Recognition of a RelE/ParE family toxin by an antibody Fv

A strand phenylalanine marked the centre of the binding site on the target, a type II toxin-antitoxin system RelE/ParE family toxin from Aurantimicrobium. The starting antibody's light chain covered this residue and nearby helices, while its heavy chain met a loop and the C-terminal region.

Target: MTTTIPWIFYVSEVGRPVVQREIEKLKLDRYELVVFERVLLRLEAQDSTWHDSTYLGREIWEARIRLINRQVRVLYSMELEERIHLALLAAVKKTQKVPQQWITLALARRSSWRSRMDERD

Starting Fv: VH: EVKLEESGGGLVQAGGSMKLSCVASGFTFSKYVMNWVRQSPEKGLEWVAEINVNDPSAATHYAESVKGRFSISRDDSRSTVYLQMNNLRAEDTGIYYCTRNLRRSQPLLGYWGQGTSVTVSS VL: DIVLTQSPASLAVSPGQRATISCRPSESLLGGIIGYFNWFQQKPGQPPKLLIYARLILLSGVPARFTGSGSGTDFSLNIHPMEEDDIAMYFCQQKYSDIWTFGGGTKLEIK

Predicted structure:
Amino acid sequence: MTTTIPWIFYVSEVGRPVVQREIEKLKLDRYELVVFERVLLRLEAQDSTWHDSTYLGREIWEARIRLINRQVRVLYSMELEERIHLALLAAVKKTQKVPQQWITLALARRSSWRSRMDERD
Amino acid sequence: EVKLEESGGGLVQAGGSMKLSCVASGFTFSKYVMNWVRQSPEKGLEWVAEINVNDPSAATHYAESVKGRFSISRDDSRSTVYLQMNNLRAEDTGIYYCTRNLRRSQPLLGYWGQGTSVTVSS
Amino acid sequence: DIVLTQSPASLAVSPGQRATISCRPSESLLGGIIGYFNWFQQKPGQPPKLLIYARLILLSGVPARFTGSGSGTDFSLNIHPMEEDDIAMYFCQQKYSDIWTFGGGTKLEIK
Repeated sequence: MTTTIPWIFYVSEVGRPVVQREIEKLKLDRYELVVFERVLLRLEAQDSTWHDSTYLGREIWEARIRLINRQVRVLYSMELEERIHLALLAAVKKTQKVPQQWITLALARRSSWRSRMDERD
Repeated sequence: EVKLEESGGGLVQAGGSMKLSCVASGFTFSKYVMNWVRQSPEKGLEWVAEINVNDPSAATHYAESVKGRFSISRDDSRSTVYLQMNNLRAEDTGIYYCTRNLRRSQPLLGYWGQGTSVTVSS
Repeated sequence: DIVLTQSPASLAVSPGQRATISCRPSESLLGGIIGYFNWFQQKPGQPPKLLIYARLILLSGVPARFTGSGSGTDFSLNIHPMEEDDIAMYFCQQKYSDIWTFGGGTKLEIK
């Protein structure tokens, strides 16, 4: 009985679906969507391989979606209390290293998310 | 406890106007995105409009079927969200629910009022 | 322009048996992962009640006999074992971008 850890996508403090919008801007074709979905599903099922994700430090992980003509990354954290993968940023990787600016943004978004999860009305 | 109380529904002639209100309590109203959702036997559940928090003004979004005719607004000082409905049509008939997101960080229709009934006579 | 097609429109299930309700989006949005694919229950005279969000996560207070599953363009709500308290309308729902879309509903009854 494997526990599934579903994906939740960061929304801004004012409710804007910023990560969902980042993914929409990638304009993935039908086949790219299937590949993207498969990677996320393997991570949900905890049945991923070392090709699917990398730890980037500071509790931030990188999901690797390797498409035929481009590399897509989803930066995420594991939120243990909620038992979710929190998607914090999605982008096309054009270099070998994840830009520090992406990690900085992911950390800021995670901090914002966590402060809101502590709020009880 | 979270409470949402809709009012302002009733019978209205086609082409007429009506304004619905939803008074909220039990939470910090100004921090939450609010929605209107309607329900009819013919069309089932149908999202109508969304209003974001003020930052500095509230963004709004509408279902295509009501765009240009309906206007959502909020008054944070009164913890109230409104739906102004103009040029009403028979297909606008239904129960109108006010909803709040489950949490600020989750865009989920988690809390619902009991609804207010709107009947548009032809 | 995502349409959510639920099937069946009506379902009668004997107590203790499994009820399965299907929902098929007209287009895949990363298997509903992006779209916050959700399930609602509505009993007569009541507003809809959120049961499951993010395809899989039960809200607090929802019995464990409810499960959500699926990906791509095929999603299911399963109720096992079926109980009389589960007689209701069930709706799938997805949020895509700034648009909320509901399925047409499935009426669940005791056989």

Nothing here rests on binding measurements; every structure and effect was predicted. Residues are numbered sequentially along each chain, not by an antibody scheme.

1. Heavy-chain glutamine 106, a CDR-H3 residue that grazed target Trp113, was changed to isoleucine. Checked in silico, the mutant looked like an upgrade and was carried forward. Ile106 rested against target Met117, and heavy-chain Val53 gained a backbone hydrogen bond with target Val14. A nonpolar side chain probably suited the methionine better than an amide did.

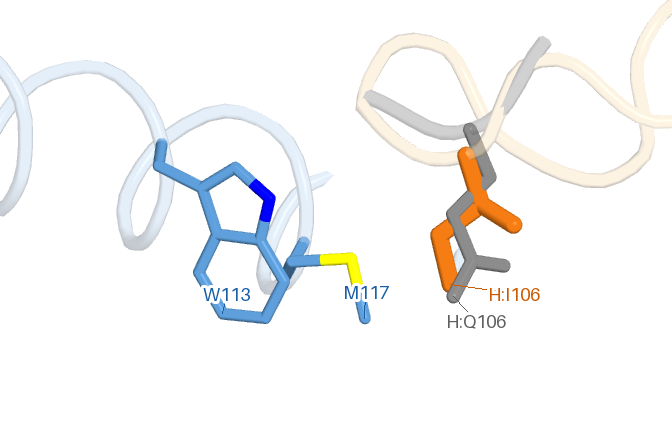
Heavy-chain glutamine 106 (gray) to isoleucine (orange), with target Trp113 and Met117 (blue). Throughout, dashed lines are the polar contacts of just the one model drawn; the text counts only contacts that most of the models share.

2. Heavy-chain aspartate 55 to glycine was paired with light-chain isoleucine 34 to valine. The aspartate had touched target Val14, and the isoleucine target Gln20, Ile23 and Phe36. Predicted binding was on par with the best design so far, which stood. Gly55 made no lasting contact, while Val34 met target Phe9, Gln20 and Ile23, perhaps offsetting the losses.

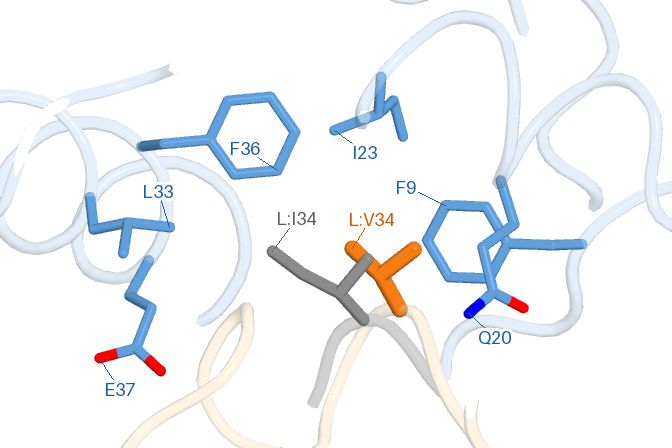
Light-chain isoleucine 34 to valine, with target Phe9, Gln20, Ile23 and Phe36.

3. Heavy-chain arginine 100, which brushed target Asp121, became leucine, and heavy-chain arginine 104, which lay against target Arg116 and salt-bridged Glu119, became lysine. The mutant was predicted to underperform the best design so far by a wide margin and was dropped. Leu100 found no steady partner, and Lys104 shifted to target Met117 and the like-charged Arg120. Disturbed CDR-H3 contacts were a plausible cause, though neither substitution could be blamed alone.

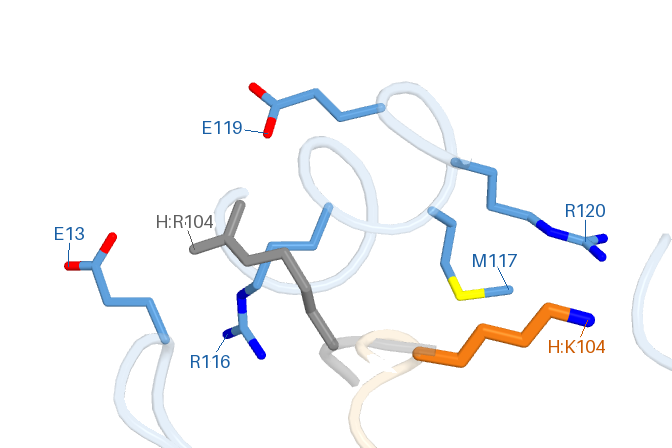
Heavy-chain arginine 104 to lysine, with target Arg116, Met117, Glu119 and Arg120.

4. Heavy-chain valine 53, which held target Val14 through packing and a backbone hydrogen bond, was changed to glutamate. In silico this looked like a downgrade, and valine stayed. Glu53 lost both interactions and only skimmed target Glu13. A carboxylate was probably ill suited to a nonpolar spot beside another acid.

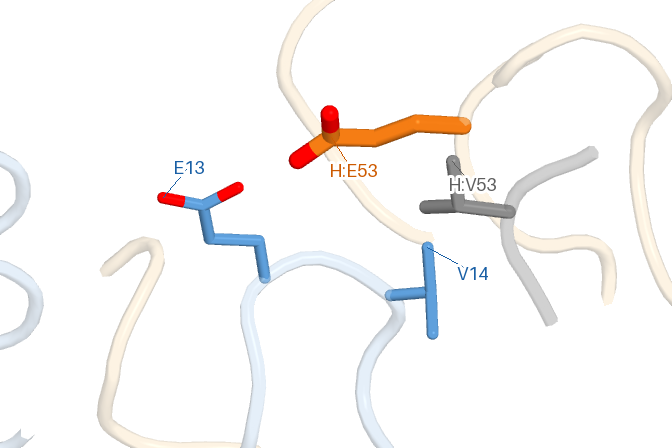
Heavy-chain valine 53 to glutamate, with target Glu13 and Val14.

5. In CDR-L3, light-chain lysine 95 to tyrosine accompanied serine 97 to asparagine. The lysine had lacked a steady contact, and the serine had scarcely reached target Glu24. Computed binding was stronger than that of the best design so far, and both were kept. Asn97 hydrogen-bonded to target Gln20, Arg21 and Glu24, while Tyr95 lightly touched target Pro17 and Gln20. The amide seemed well matched to this polar helix, although its contribution was not isolated.

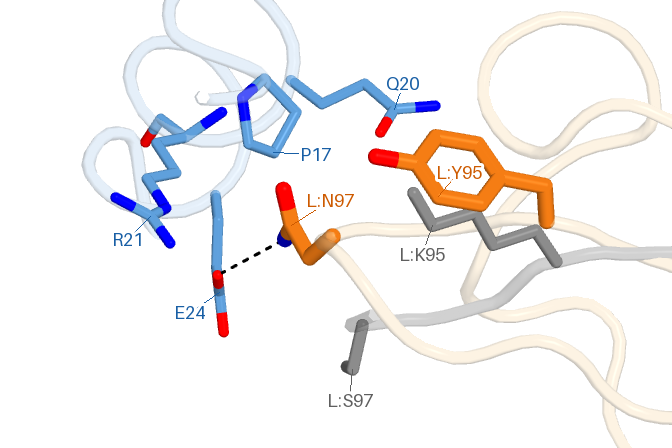
Light-chain serine 97 to asparagine and lysine 95 to tyrosine, with target Pro17, Gln20, Arg21 and Glu24.

6. Heavy-chain arginine 104, beside target Arg116 and Glu119, became lysine, and light-chain tyrosine 36, which covered target Ile8 and Phe9 and bonded to the latter's backbone, became serine. The modelled binder underperformed the best design so far and was set aside. Lys104 kept the Glu119 salt bridge, but Ser36 merely grazed target Gln20. Losing the ring's hold on the strand may have contributed.

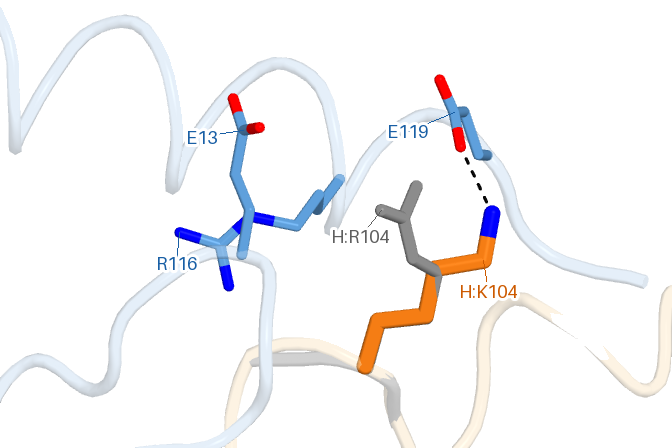
Heavy-chain arginine 104 to lysine, with target Glu13, Arg116 and Glu119.

7. Heavy-chain arginine 104 to lysine was combined with light-chain isoleucine 34 to valine, altering the partners of target Arg116 and Glu119 and of target Gln20, Ile23 and Phe36, respectively. The computed result was a downgrade, and neither was retained. Lys104 preserved the salt bridge, and Val34 exchanged Phe36 for target Phe9. Heavy-chain Arg103 and Ser105 lost hydrogen bonds to target Met117 and Trp113, possibly reflecting an unsettled loop.

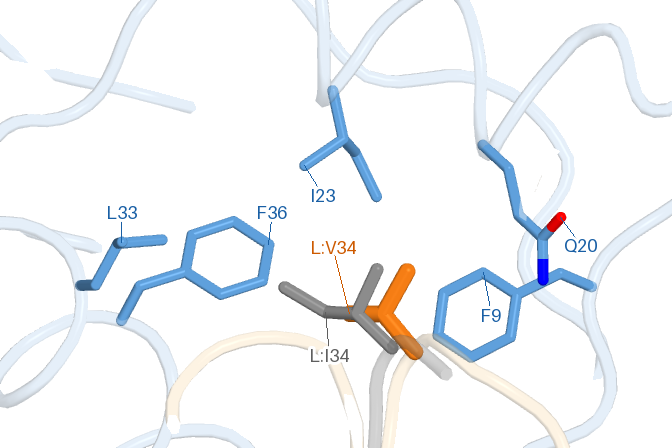
Light-chain isoleucine 34 to valine, with target Phe9, Gln20, Ile23 and Phe36.

8. From the same starting contacts, heavy-chain arginine 104 went to histidine and light-chain isoleucine 34 to serine. Predicted binding matched that of the best design so far, which remained. His104 kept target Arg116 but lacked the salt bridge, while Ser34 hydrogen-bonded to target Gln20 and, backbone to backbone, Phe9. New polar contacts and less repulsion from Arg116 may have balanced the losses.

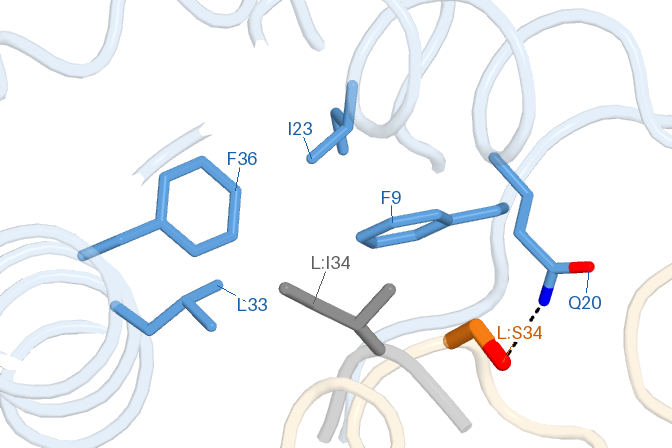
Light-chain isoleucine 34 to serine, with target Phe9, Gln20, Ile23 and Phe36.

9. Light-chain isoleucine 34, in contact with target Gln20, Ile23 and Phe36, was changed to valine alone. In the predictions it performed like the best design so far and was not adopted. Val34 again traded Phe36 for target Phe9. This apparently even exchange pointed to heavy-chain Lys104 as the likely liability in mutant 7.

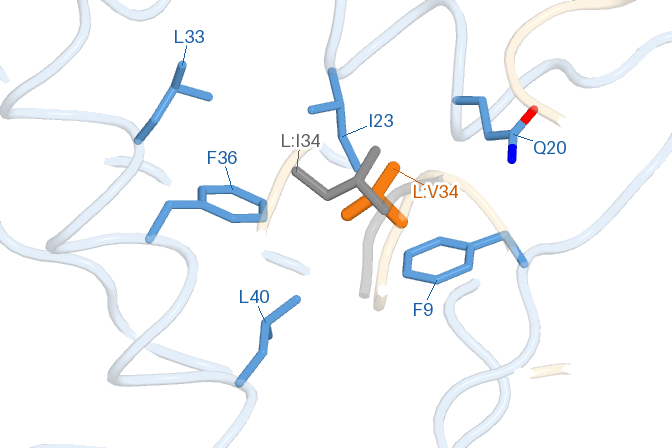
Light-chain isoleucine 34 to valine, with target Phe9, Gln20, Ile23, Phe36 and Leu40.

10. Heavy-chain asparagine 52, against target Val14, became leucine, and light-chain aspartate 98, which touched target Pro17 and salt-bridged Arg21, became tyrosine. Checked in silico, the pair looked like an upgrade and was carried forward. Leu52 lay along target Gly15 and Arg16, and Tyr98 against Pro17 and Arg21. Either could have helped by burying more surface around this loop.

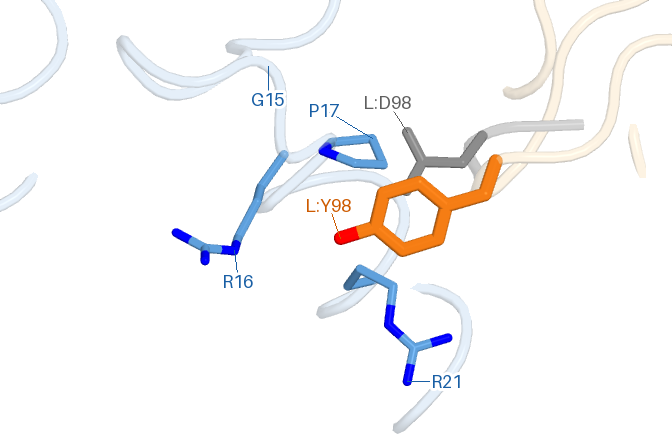
Light-chain aspartate 98 to tyrosine, with target Gly15, Arg16, Pro17 and Arg21.

11. Heavy-chain arginine 104, still at target Arg116 and Glu119, became asparagine, and light-chain isoleucine 33, nestled among target Trp7, Leu40 and Leu41, became lysine. Expected binding was level with the best design so far, and neither was kept. Asn104 retained only Arg116, and Lys33 had no stable contact. The contacts did not explain why leaving the hydrophobic patch cost so little.

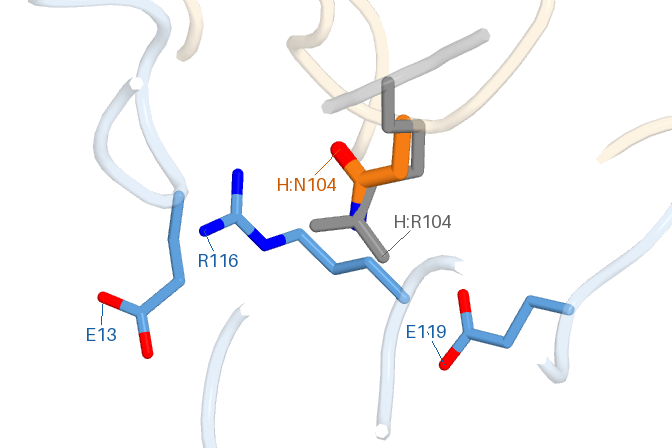
Heavy-chain arginine 104 to asparagine, with target Glu13, Arg116 and Glu119.

12. Light-chain tyrosine 98, resting on target Pro17 and Arg21, was returned to aspartate. The modelled mutant performed like the best design so far, so tyrosine stayed. Asp98 kept Pro17 and restored the Arg21 salt bridge. Packing and charge pairing appeared interchangeable here, suggesting that heavy-chain Leu52 supplied most of the gain in mutant 10.

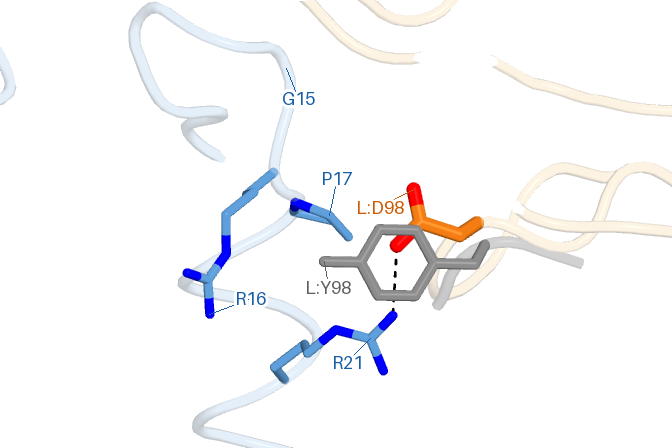
Light-chain tyrosine 98 to aspartate, with target Pro17 and Arg21.

13. Light-chain tyrosine 96, which leaned on target Gln20 and Glu24 and hydrogen-bonded to the latter, was changed to phenylalanine. In silico this looked neutral, and it was not taken up. Phe96 kept the packing without the bond, so the hydroxyl probably added little.

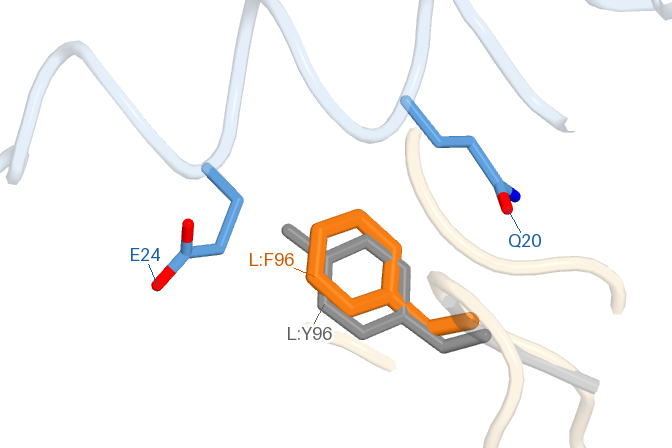
Light-chain tyrosine 96 to phenylalanine, with target Gln20 and Glu24.

14. Light-chain isoleucine 34, then touching target Phe9, Ile23 and Phe36 and bonded through its backbone to Gln20, became leucine. Predicted binding was on par with the best design so far, which was retained. Leu34 gave up Phe36 but kept the other partners, suggesting that branching mattered little here.

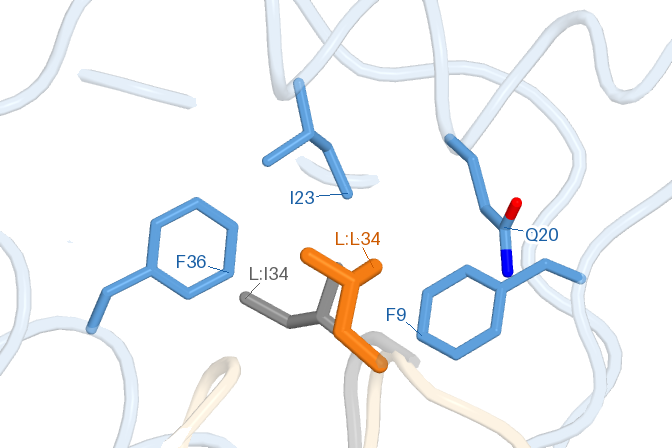
Light-chain isoleucine 34 to leucine, with target Phe9, Gln20, Ile23 and Phe36.

15. Light-chain arginine 55, salt-bridged from CDR-L2 to target Glu44, was changed to lysine. The mutant was predicted to perform like the best design so far, and arginine stayed. Lys55 formed the same bridge, so either cation apparently served.

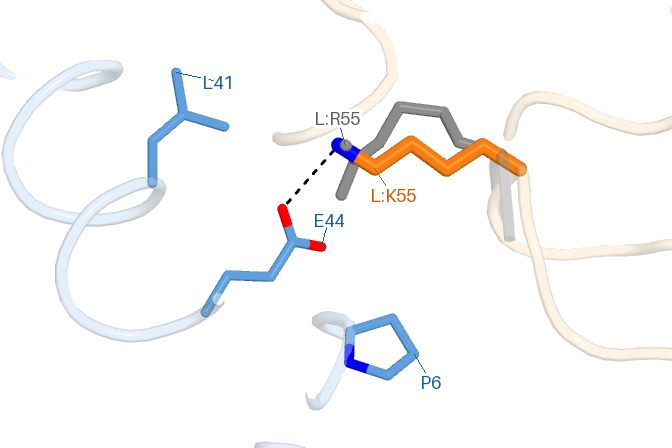
Light-chain arginine 55 to lysine, with target Pro6, Leu41 and Glu44.

The best design overall was mutant 10, predicted to bind far better than the starting Fv. It carried heavy-chain Leu52 and Ile106 and light-chain Tyr95, Asn97 and Tyr98.

Final Fv: VH: EVKLEESGGGLVQAGGSMKLSCVASGFTFSKYVMNWVRQSPEKGLEWVAEILVNDPSAATHYAESVKGRFSISRDDSRSTVYLQMNNLRAEDTGIYYCTRNLRRSIPLLGYWGQGTSVTVSS VL: DIVLTQSPASLAVSPGQRATISCRPSESLLGGIIGYFNWFQQKPGQPPKLLIYARLILLSGVPARFTGSGSGTDFSLNIHPMEEDDIAMYFCQQYYNYIWTFGGGTKLEIK

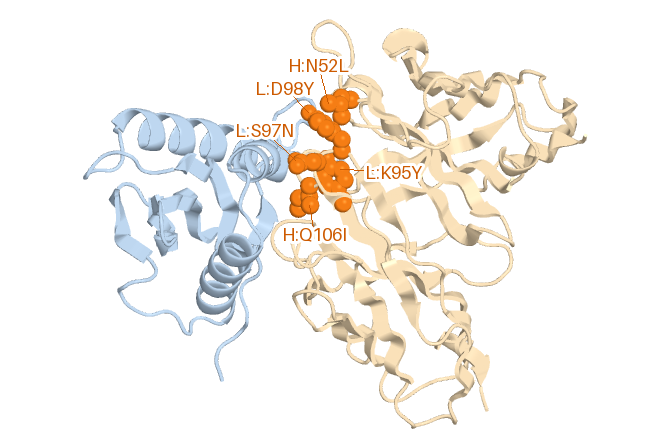
The final complex, with the target pale blue, the binder pale orange and side chains that differ from the start as orange spheres.

The predictions favored nonpolar side chains at heavy-chain 52 and 53, along the target loop from Val14 to Arg16, and at heavy-chain 106, against target Ile8 and Met117. They also favored light-chain Tyr95 and Asn97 together, offering packing and hydrogen bonds around target Pro17, Gln20 and Arg21. Light-chain Tyr36 held the target strand at Ile8 and Phe9, and heavy-chain Arg100 and Arg104 paired with target Asp121 and Glu119.

There was latitude at light-chain 34 (isoleucine, valine or leucine), 55 (arginine or lysine), 96 (tyrosine or phenylalanine) and 98 (tyrosine or aspartate). The predictions argued against glutamate at heavy-chain 53 and probably lysine at heavy-chain 104, although histidine and asparagine were tolerated there in double mutants. Leucine at heavy-chain 100 and serine at light-chain 36 remained suspect, having been tested only alongside that lysine.